Client: Which surface of the target does the binder cover?

Consultant: A mostly helical face of a HEPN domain-containing protein from Paenibacillus, with an exposed aromatic ring at one end and a run of charged side chains beyond it. All the structures and outcomes here are computed, not measured.

Client: The target sequence is: MSFKGDAVKSFLKRAKGKYSAAVYSFENEDYPAAVASLYYSAFQSVSALMIHRDVPENKHTQVRAWVGRELFKQGLISSDLAKMYNRLMDDRQDADYKPTVNITREVVESYFVPVKEFNSIILKMIQQEGLEDLDAFYIN

The starting binder, a 67-residue minibinder, is: MSELEKLKELIRKLKRDGQIGKHDLTDLDFAIEYEGLTLEQAMEEFKKIMEKAKKQKEKIIKDYLSQ

Backbone model:
Amino acid sequence: MSFKGDAVKSFLKRAKGKYSAAVYSFENEDYPAAVASLYYSAFQSVSALMIHRDVPENKHTQVRAWVGRELFKQGLISSDLAKMYNRLMDDRQDADYKPTVNITREVVESYFVPVKEFNSIILKMIQQEGLEDLDAFYIN
Amino acid sequence: MSELEKLKELIRKLKRDGQIGKHDLTDLDFAIEYEGLTLEQAMEEFKKIMEKAKKQKEKIIKDYLSQ
Repeated sequence: MSFKGDAVKSFLKRAKGKYSAAVYSFENEDYPAAVASLYYSAFQSVSALMIHRDVPENKHTQVRAWVGRELFKQGLISSDLAKMYNRLMDDRQDADYKPTVNITREVVESYFVPVKEFNSIILKMIQQEGLEDLDAFYIN
Repeated sequence: MSELEKLKELIRKLKRDGQIGKHDLTDLDFAIEYEGLTLEQAMEEFKKIMEKAKKQKEKIIKDYLSQ
């Protein structure tokens, strides 16, 4: 029995669930909630990969640094996706802490495709690194 | 909408303009950290971002004045 494999799959399930929550919030015109859910979808996806690789860091800024260093600098994600992650984290901070910030429909809408791609790339890495039965966690 | 209410709406829109250029500044911060920009290159990109943000703010004001 693999505690780590179960923990990885738990994070992947949360990542898919957060993406679905973002769609729901977006459809209800709650754009701050939608962008926060999109961020958590990407964050939980990266957290799953980090757990799979025995990387213990779990704070938001540590995870962001890890994405830049271990995914972007290693050529595993594009600069567009790495920049998307950083923008999304900044927008989530604004959504949580700046009530006067205007997070627009257009900004939120721009994230759905890149977040889906980001999560798909991470899922493929985990699958290639030996964890099986991941098809259910892909975002359609 | 009264003219005073229209002005209040413009004031609110401009007070929220902290989003204008924010993504570009986040991208510049990324480029400094990971893409090896010199100070000269970073300052040139910063100037472009600030000029673009200025034009966007001016457009908001222009659109208001043309109502």

How do they meet?

Consultant: Mainly through the binder's second helix. Its Phe30 and Tyr34 lie against the target's Phe72, while its Lys22, His23, Thr26 and Asp27 face the target's Arg87, Asp90, Asp91 and Asp94. Each mutant is compared with the template, meaning the best design so far, initially this one.

Client: What does Leu4Ile + Gln56Glu do?

Consultant: It comes out ahead in the prediction and becomes the template. Neither position, in the first and third helices, steadily touches the target before or after. Elsewhere, binder Lys15 gains a salt bridge to target Asp90, and binder Arg16 a backbone hydrogen bond to target Lys98, while binder Gln19 leaves target Val101. Any benefit seems indirect.

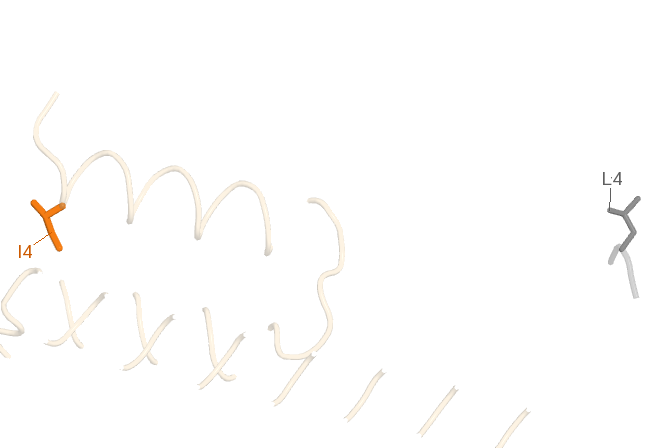
Leu4Ile, with the old side chain gray and the new one orange; target residues, blue in these close-ups, are too distant to appear. Here and below, any dashes link polar atoms that lie close in one sampled model; the text follows the consensus of the predictions, so the two can differ.

Client: What about Lys15Glu, in the first helix?

Consultant: Computed binding goes down. The lysine pairs with the target's Asp90, whereas glutamate makes no steady contact, plausibly because two acids repel. The binder's Asp27 and Glu35 also lose some packing.

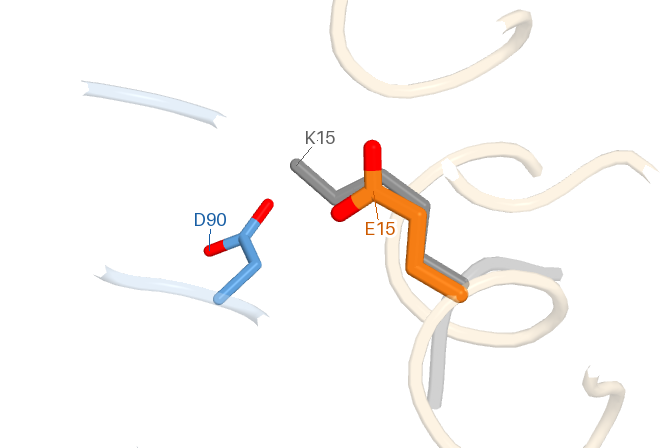
Lys15Glu with the target's Asp90.

Client: And Gly21Ala + Asp24Glu?

Consultant: That mutant comes out behind in the prediction. Position 21 is in a loop and 24 in the second helix, and neither holds a target contact in either form, so contacts don't explain it.

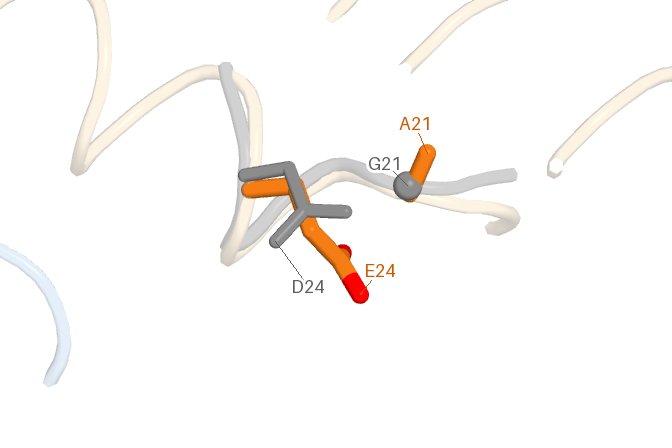
Gly21Ala + Asp24Glu, with no target residue near enough to draw.

Client: How does Leu10Glu + Ala31Gly fare?

Consultant: Computed binding goes up, and both replacements join the template. These positions, in the first and second helices, have no steady target contacts before or after. The only addition brings binder Lys22 near target Lys98, a like charge, which hardly accounts for the gain.

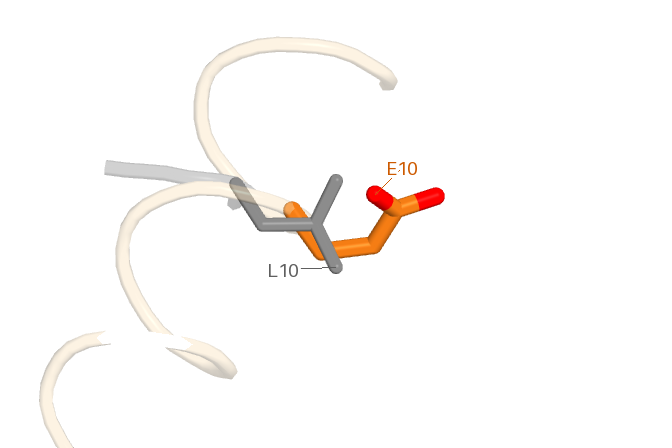
Leu10Glu, with no target residue within drawing range.

Client: Suppose we take Lys15Arg + Phe30Ile.

Consultant: It comes out far behind in the prediction. Arginine keeps the charge but not the salt bridge to the target's Asp90. Phenylalanine rests on the target's Phe72, Ala82 and Lys83, while isoleucine meets only Lys83 and Asn86. The whole binder shifts, and either replacement could be responsible.

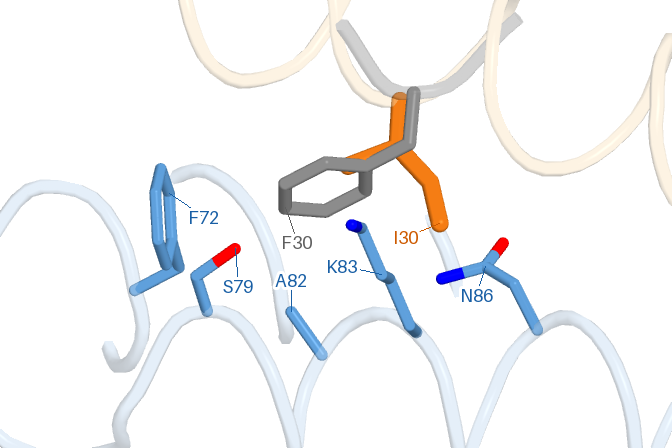
Phe30Ile among the target's Phe72, Ala82, Lys83 and Asn86.

Client: What happens with Gln19Tyr + Asp27Ala?

Consultant: Computed binding drops sharply. Loop position 19 has no steady contact either way. The binder's Asp27, however, lies against target Lys83 and forms a salt bridge with target Arg87, and alanine merely grazes Lys83. Losing an acid between two basic residues is the likelier cause, though the pair leaves that unproven.

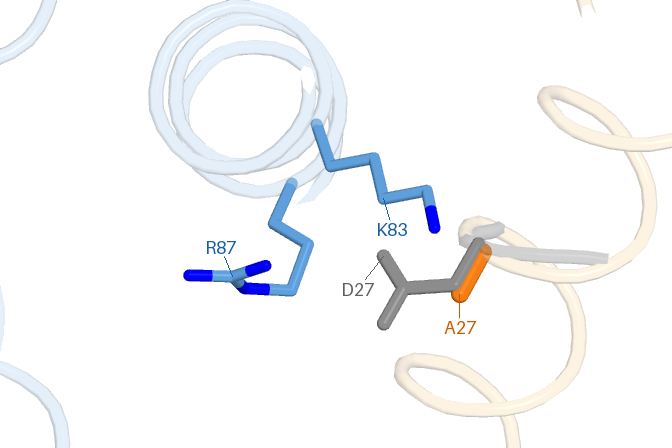
Asp27Ala with the target's Lys83 and Arg87.

Client: And Lys22Ile + Glu35Lys?

Consultant: The mutant comes out behind in the prediction. Binder Lys22 leans on target Asp90 and pairs with target Asp94; isoleucine scarcely reaches either. Binder Glu35, in the loop after the second helix, has a salt bridge to target Lys83 in this template. Lysine there still touches target Phe72 but sets positive against positive. Both lost pairings may contribute.

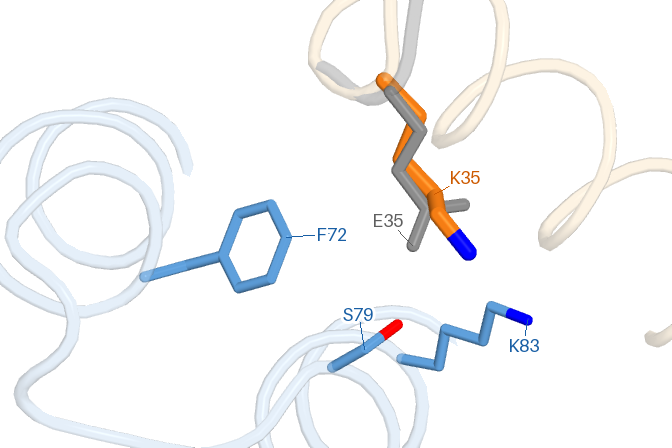
Glu35Lys near the target's Phe72, Ser79 and Lys83.

Client: Where does Arg16Tyr + Gln19Ile land?

Consultant: Far behind in the prediction. Tyrosine in the first helix keeps the backbone hydrogen bond to the target's Lys98, and position 19 still lacks a steady partner. The contacts leave this large loss unexplained.

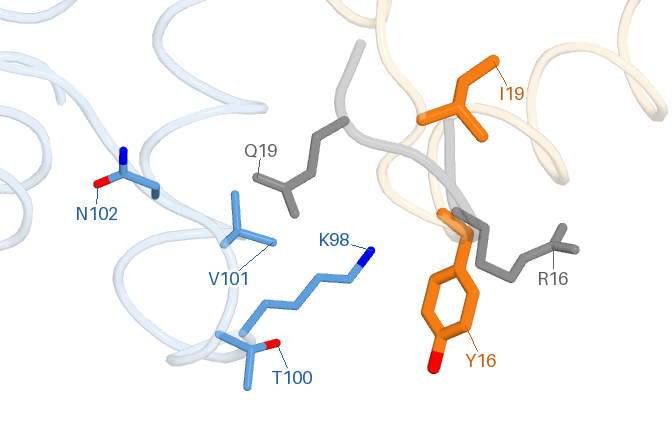
Arg16Tyr + Gln19Ile beside the target's Lys98, Thr100, Val101 and Asn102.

Client: What does Asp29Glu do?

Consultant: Computed binding goes up, so Glu29 is carried into the template. Aspartate at this second-helix position has no steady target contact, and the longer glutamate only approaches the target's Asp90, another acid. That doesn't explain a gain. Glutamate generally suits helices better than aspartate, so it might steady the binding helix.

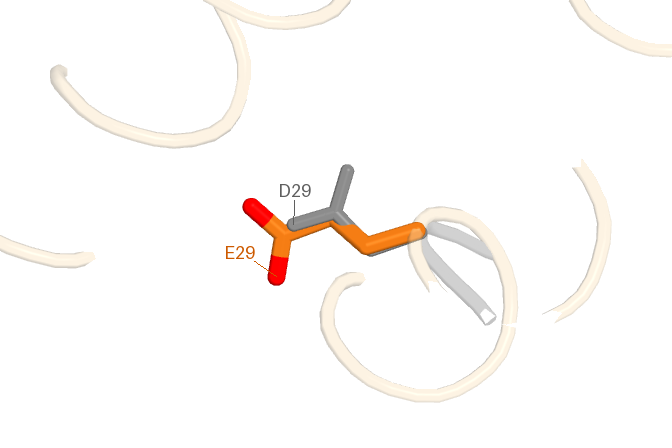
Asp29Glu, with no target residue close enough to show.

Client: How about Arg16Tyr + Phe30Val?

Consultant: It comes out behind in the prediction. Position 16 again keeps its backbone bond. Valine gives up the target's Phe72 and Ala82, touching Lys83 and Asn86. Binder Tyr34 finds new contacts with target Arg64, Ala82 and Asn86, perhaps partly compensating, but binder Glu35 loses its salt bridge.

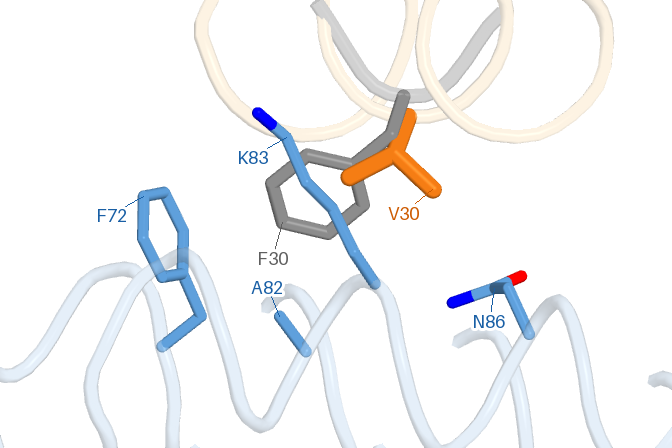
Phe30Val facing the target's Phe72, Ala82, Lys83 and Asn86.

Client: And Phe30Leu by itself?

Consultant: Computed binding falls a long way. Leucine still reaches the target's Phe72 and Ala82 but misses Lys83, which also loses its salt bridge with binder Glu35. Being hydrophobic is apparently not enough: the broad, flat ring spans all three target residues.

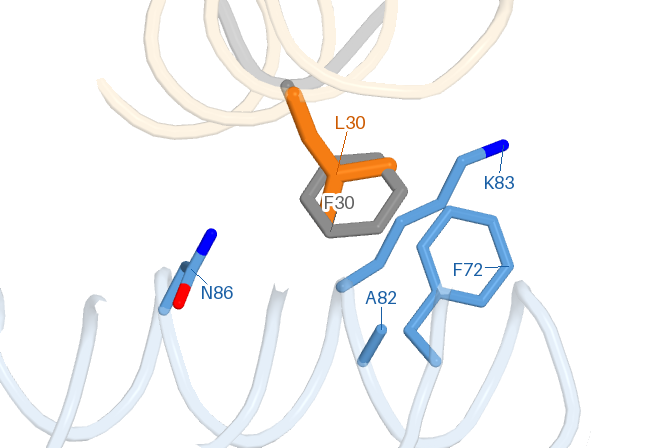
Phe30Leu against the target's Phe72, Ala82, Lys83 and Asn86.

Client: What comes of Lys15Ile + His23Gln?

Consultant: It comes out far behind in the prediction, with no reliable placement on the target. In the template, binder Lys15 pairs with target Asp90, and binder His23 nestles against target Arg87 and Asp91, hydrogen bonding to the latter. Without a dependable pose, the new contacts can't be read.

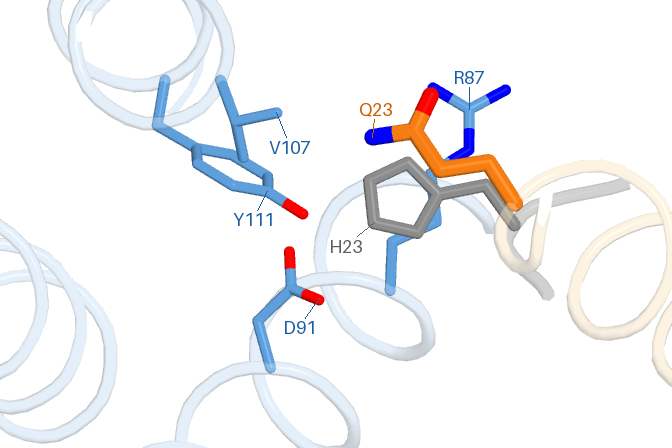
His23Gln with the target's Arg87, Asp91, Val107 and Tyr111.

Client: And Lys15Tyr + Glu35Asp?

Consultant: Computed binding goes down steeply, and again the binder's position is uncertain. The replacements alter residues that form salt bridges with the target's Asp90 and Lys83. Disturbing both together may be too much.

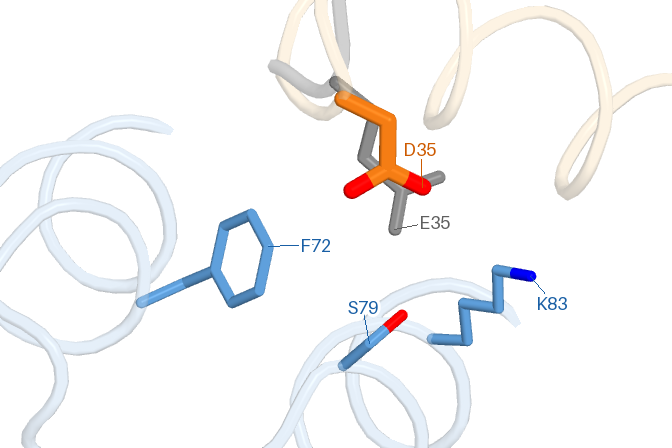
Glu35Asp beside the target's Phe72, Ser79 and Lys83.

Client: How does Arg16Lys + Glu35Ala compare?

Consultant: It comes out behind in the prediction. Lysine preserves both the charge and the backbone bond to target Lys98. Alanine still touches target Phe72 but cannot pair with target Lys83, making that missing salt bridge the more evident suspect.

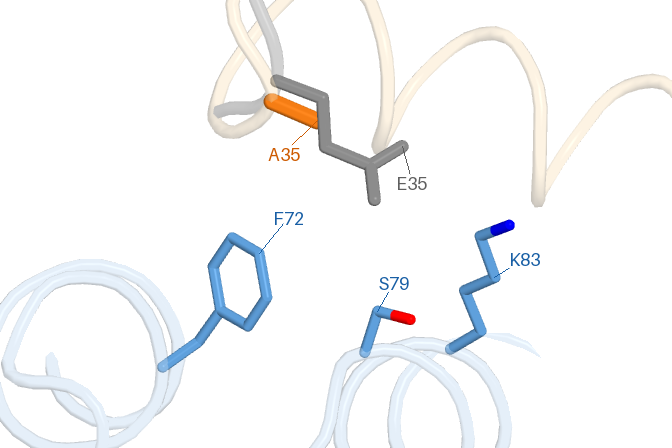
Glu35Ala near the target's Phe72, Ser79 and Lys83.

Client: What about Lys22Gln + Thr26Ile?

Consultant: Computed binding goes down by a wide margin. Glutamine hydrogen bonds to the target's Asp90 and Asp94 but forfeits lysine's salt bridge. Isoleucine keeps threonine's packing against the target's Asn86 and Arg87, yet presses on Asp90 with no hydroxyl to bond to it. This acidic patch probably prefers the charge and the hydroxyl, though their shares can't be separated.

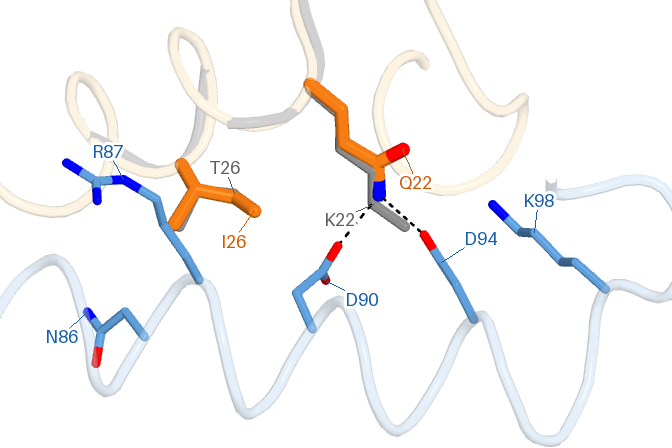
Lys22Gln + Thr26Ile with the target's Asn86, Arg87, Asp90, Asp94 and Lys98.

Client: And Glu35Asp alone?

Consultant: That comes out behind in the prediction. Aspartate has the same charge but is one carbon shorter; it loses the salt bridge to target Lys83 and only brushes target Phe72, so reach seems to matter. The binder still has a pose, suggesting that Lys15Tyr contributes to the larger loss when the two are combined.

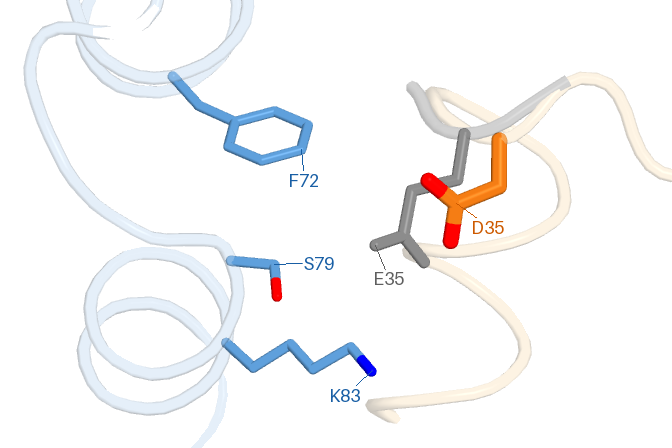
Glu35Asp with the target's Phe72, Ser79 and Lys83.

Client: What does Phe30Ile do on its own?

Consultant: Computed binding drops heavily. Isoleucine again trades the target's Phe72 and Ala82 for Asn86, keeping Lys83. Binder Glu35 gains a hydrogen bond to target Ser79, and binder Lys15 nears the like-charged target Arg64. Giving up the ring is therefore enough for a large predicted loss, without Lys15Arg.

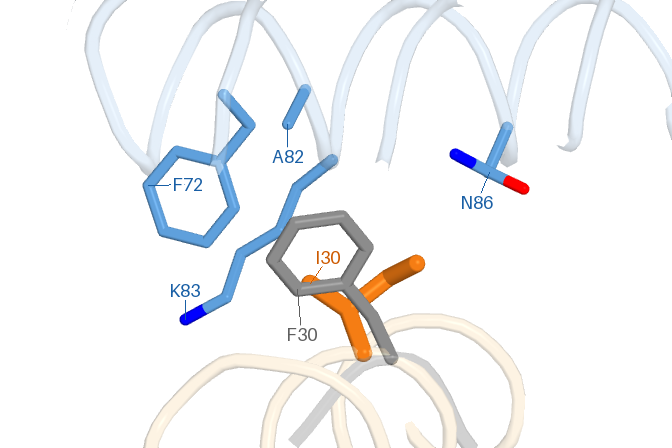
Phe30Ile by the target's Phe72, Ala82, Lys83 and Asn86.

Client: How does His23Leu + Asp27Phe turn out?

Consultant: Far behind in the prediction, without a trustworthy pose. Neither new side chain can supply histidine's hydrogen bond to target Asp91 or aspartate's salt bridge to target Arg87. Greasy groups presumably suit this charged stretch poorly.

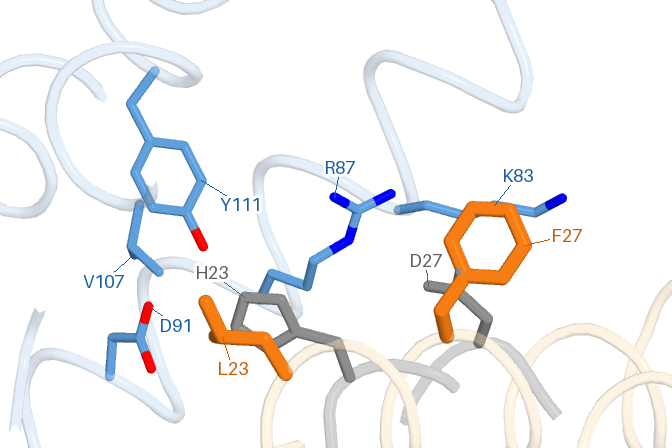
His23Leu + Asp27Phe with the target's Lys83, Arg87, Asp91, Val107 and Tyr111.

Client: And His23Gln alone?

Consultant: Computed binding goes down. Glutamine still touches target Arg87 and hydrogen bonds to target Asp91, even adding a bond to target Tyr111, but it no longer packs against Asp91. The histidine ring's fit may count for more than the extra bond. Since a pose survives here, Lys15Ile probably contributes to its loss in the earlier pair.

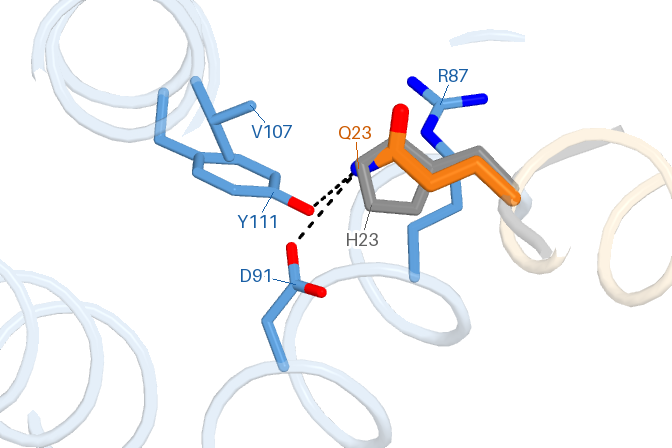
His23Gln facing the target's Arg87, Asp91, Val107 and Tyr111.

Client: Which design is best overall?

Consultant: The template carrying Leu4Ile + Leu10Glu + Asp29Glu + Ala31Gly + Gln56Glu. It comes out far ahead of the start in the prediction, with a confidently modelled interface.

Its sequence is: MSEIEKLKEEIRKLKRDGQIGKHDLTDLEFGIEYEGLTLEQAMEEFKKIMEKAKKEKEKIIKDYLSQ

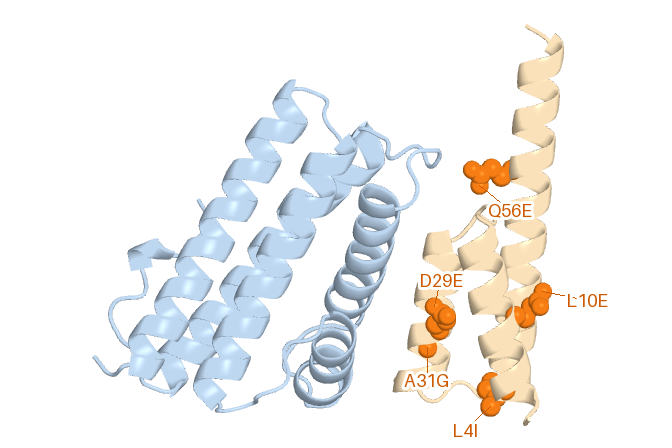
The final complex, with the target pale blue, the binder pale orange and the side chains that differ from the start as orange spheres.

Client: So what does this target want from a binder?

Consultant: The predictions favor phenylalanine at binder position 30, spanning the target's Phe72, Ala82 and Lys83. Binder Tyr34 packs alongside, though no mutant tests it. They also favor matched charges: binder Lys15 for target Asp90, and the full length of binder Glu35 for target Lys83. Histidine is preferred at 23, against target Arg87 and Asp91.

On weaker evidence, from paired replacements only, they favor binder Lys22 for target Asp94, binder Thr26's hydroxyl for target Asp90, and binder Asp27 for target Arg87.

They count against aliphatic substitutes for Phe30, reversed or shortened salt-bridge partners, and hydrophobic side chains along the charged stretch. The predicted gains all come from positions with no steady target contact beforehand, so the favored approach is to preserve this binding face and vary the residues around it.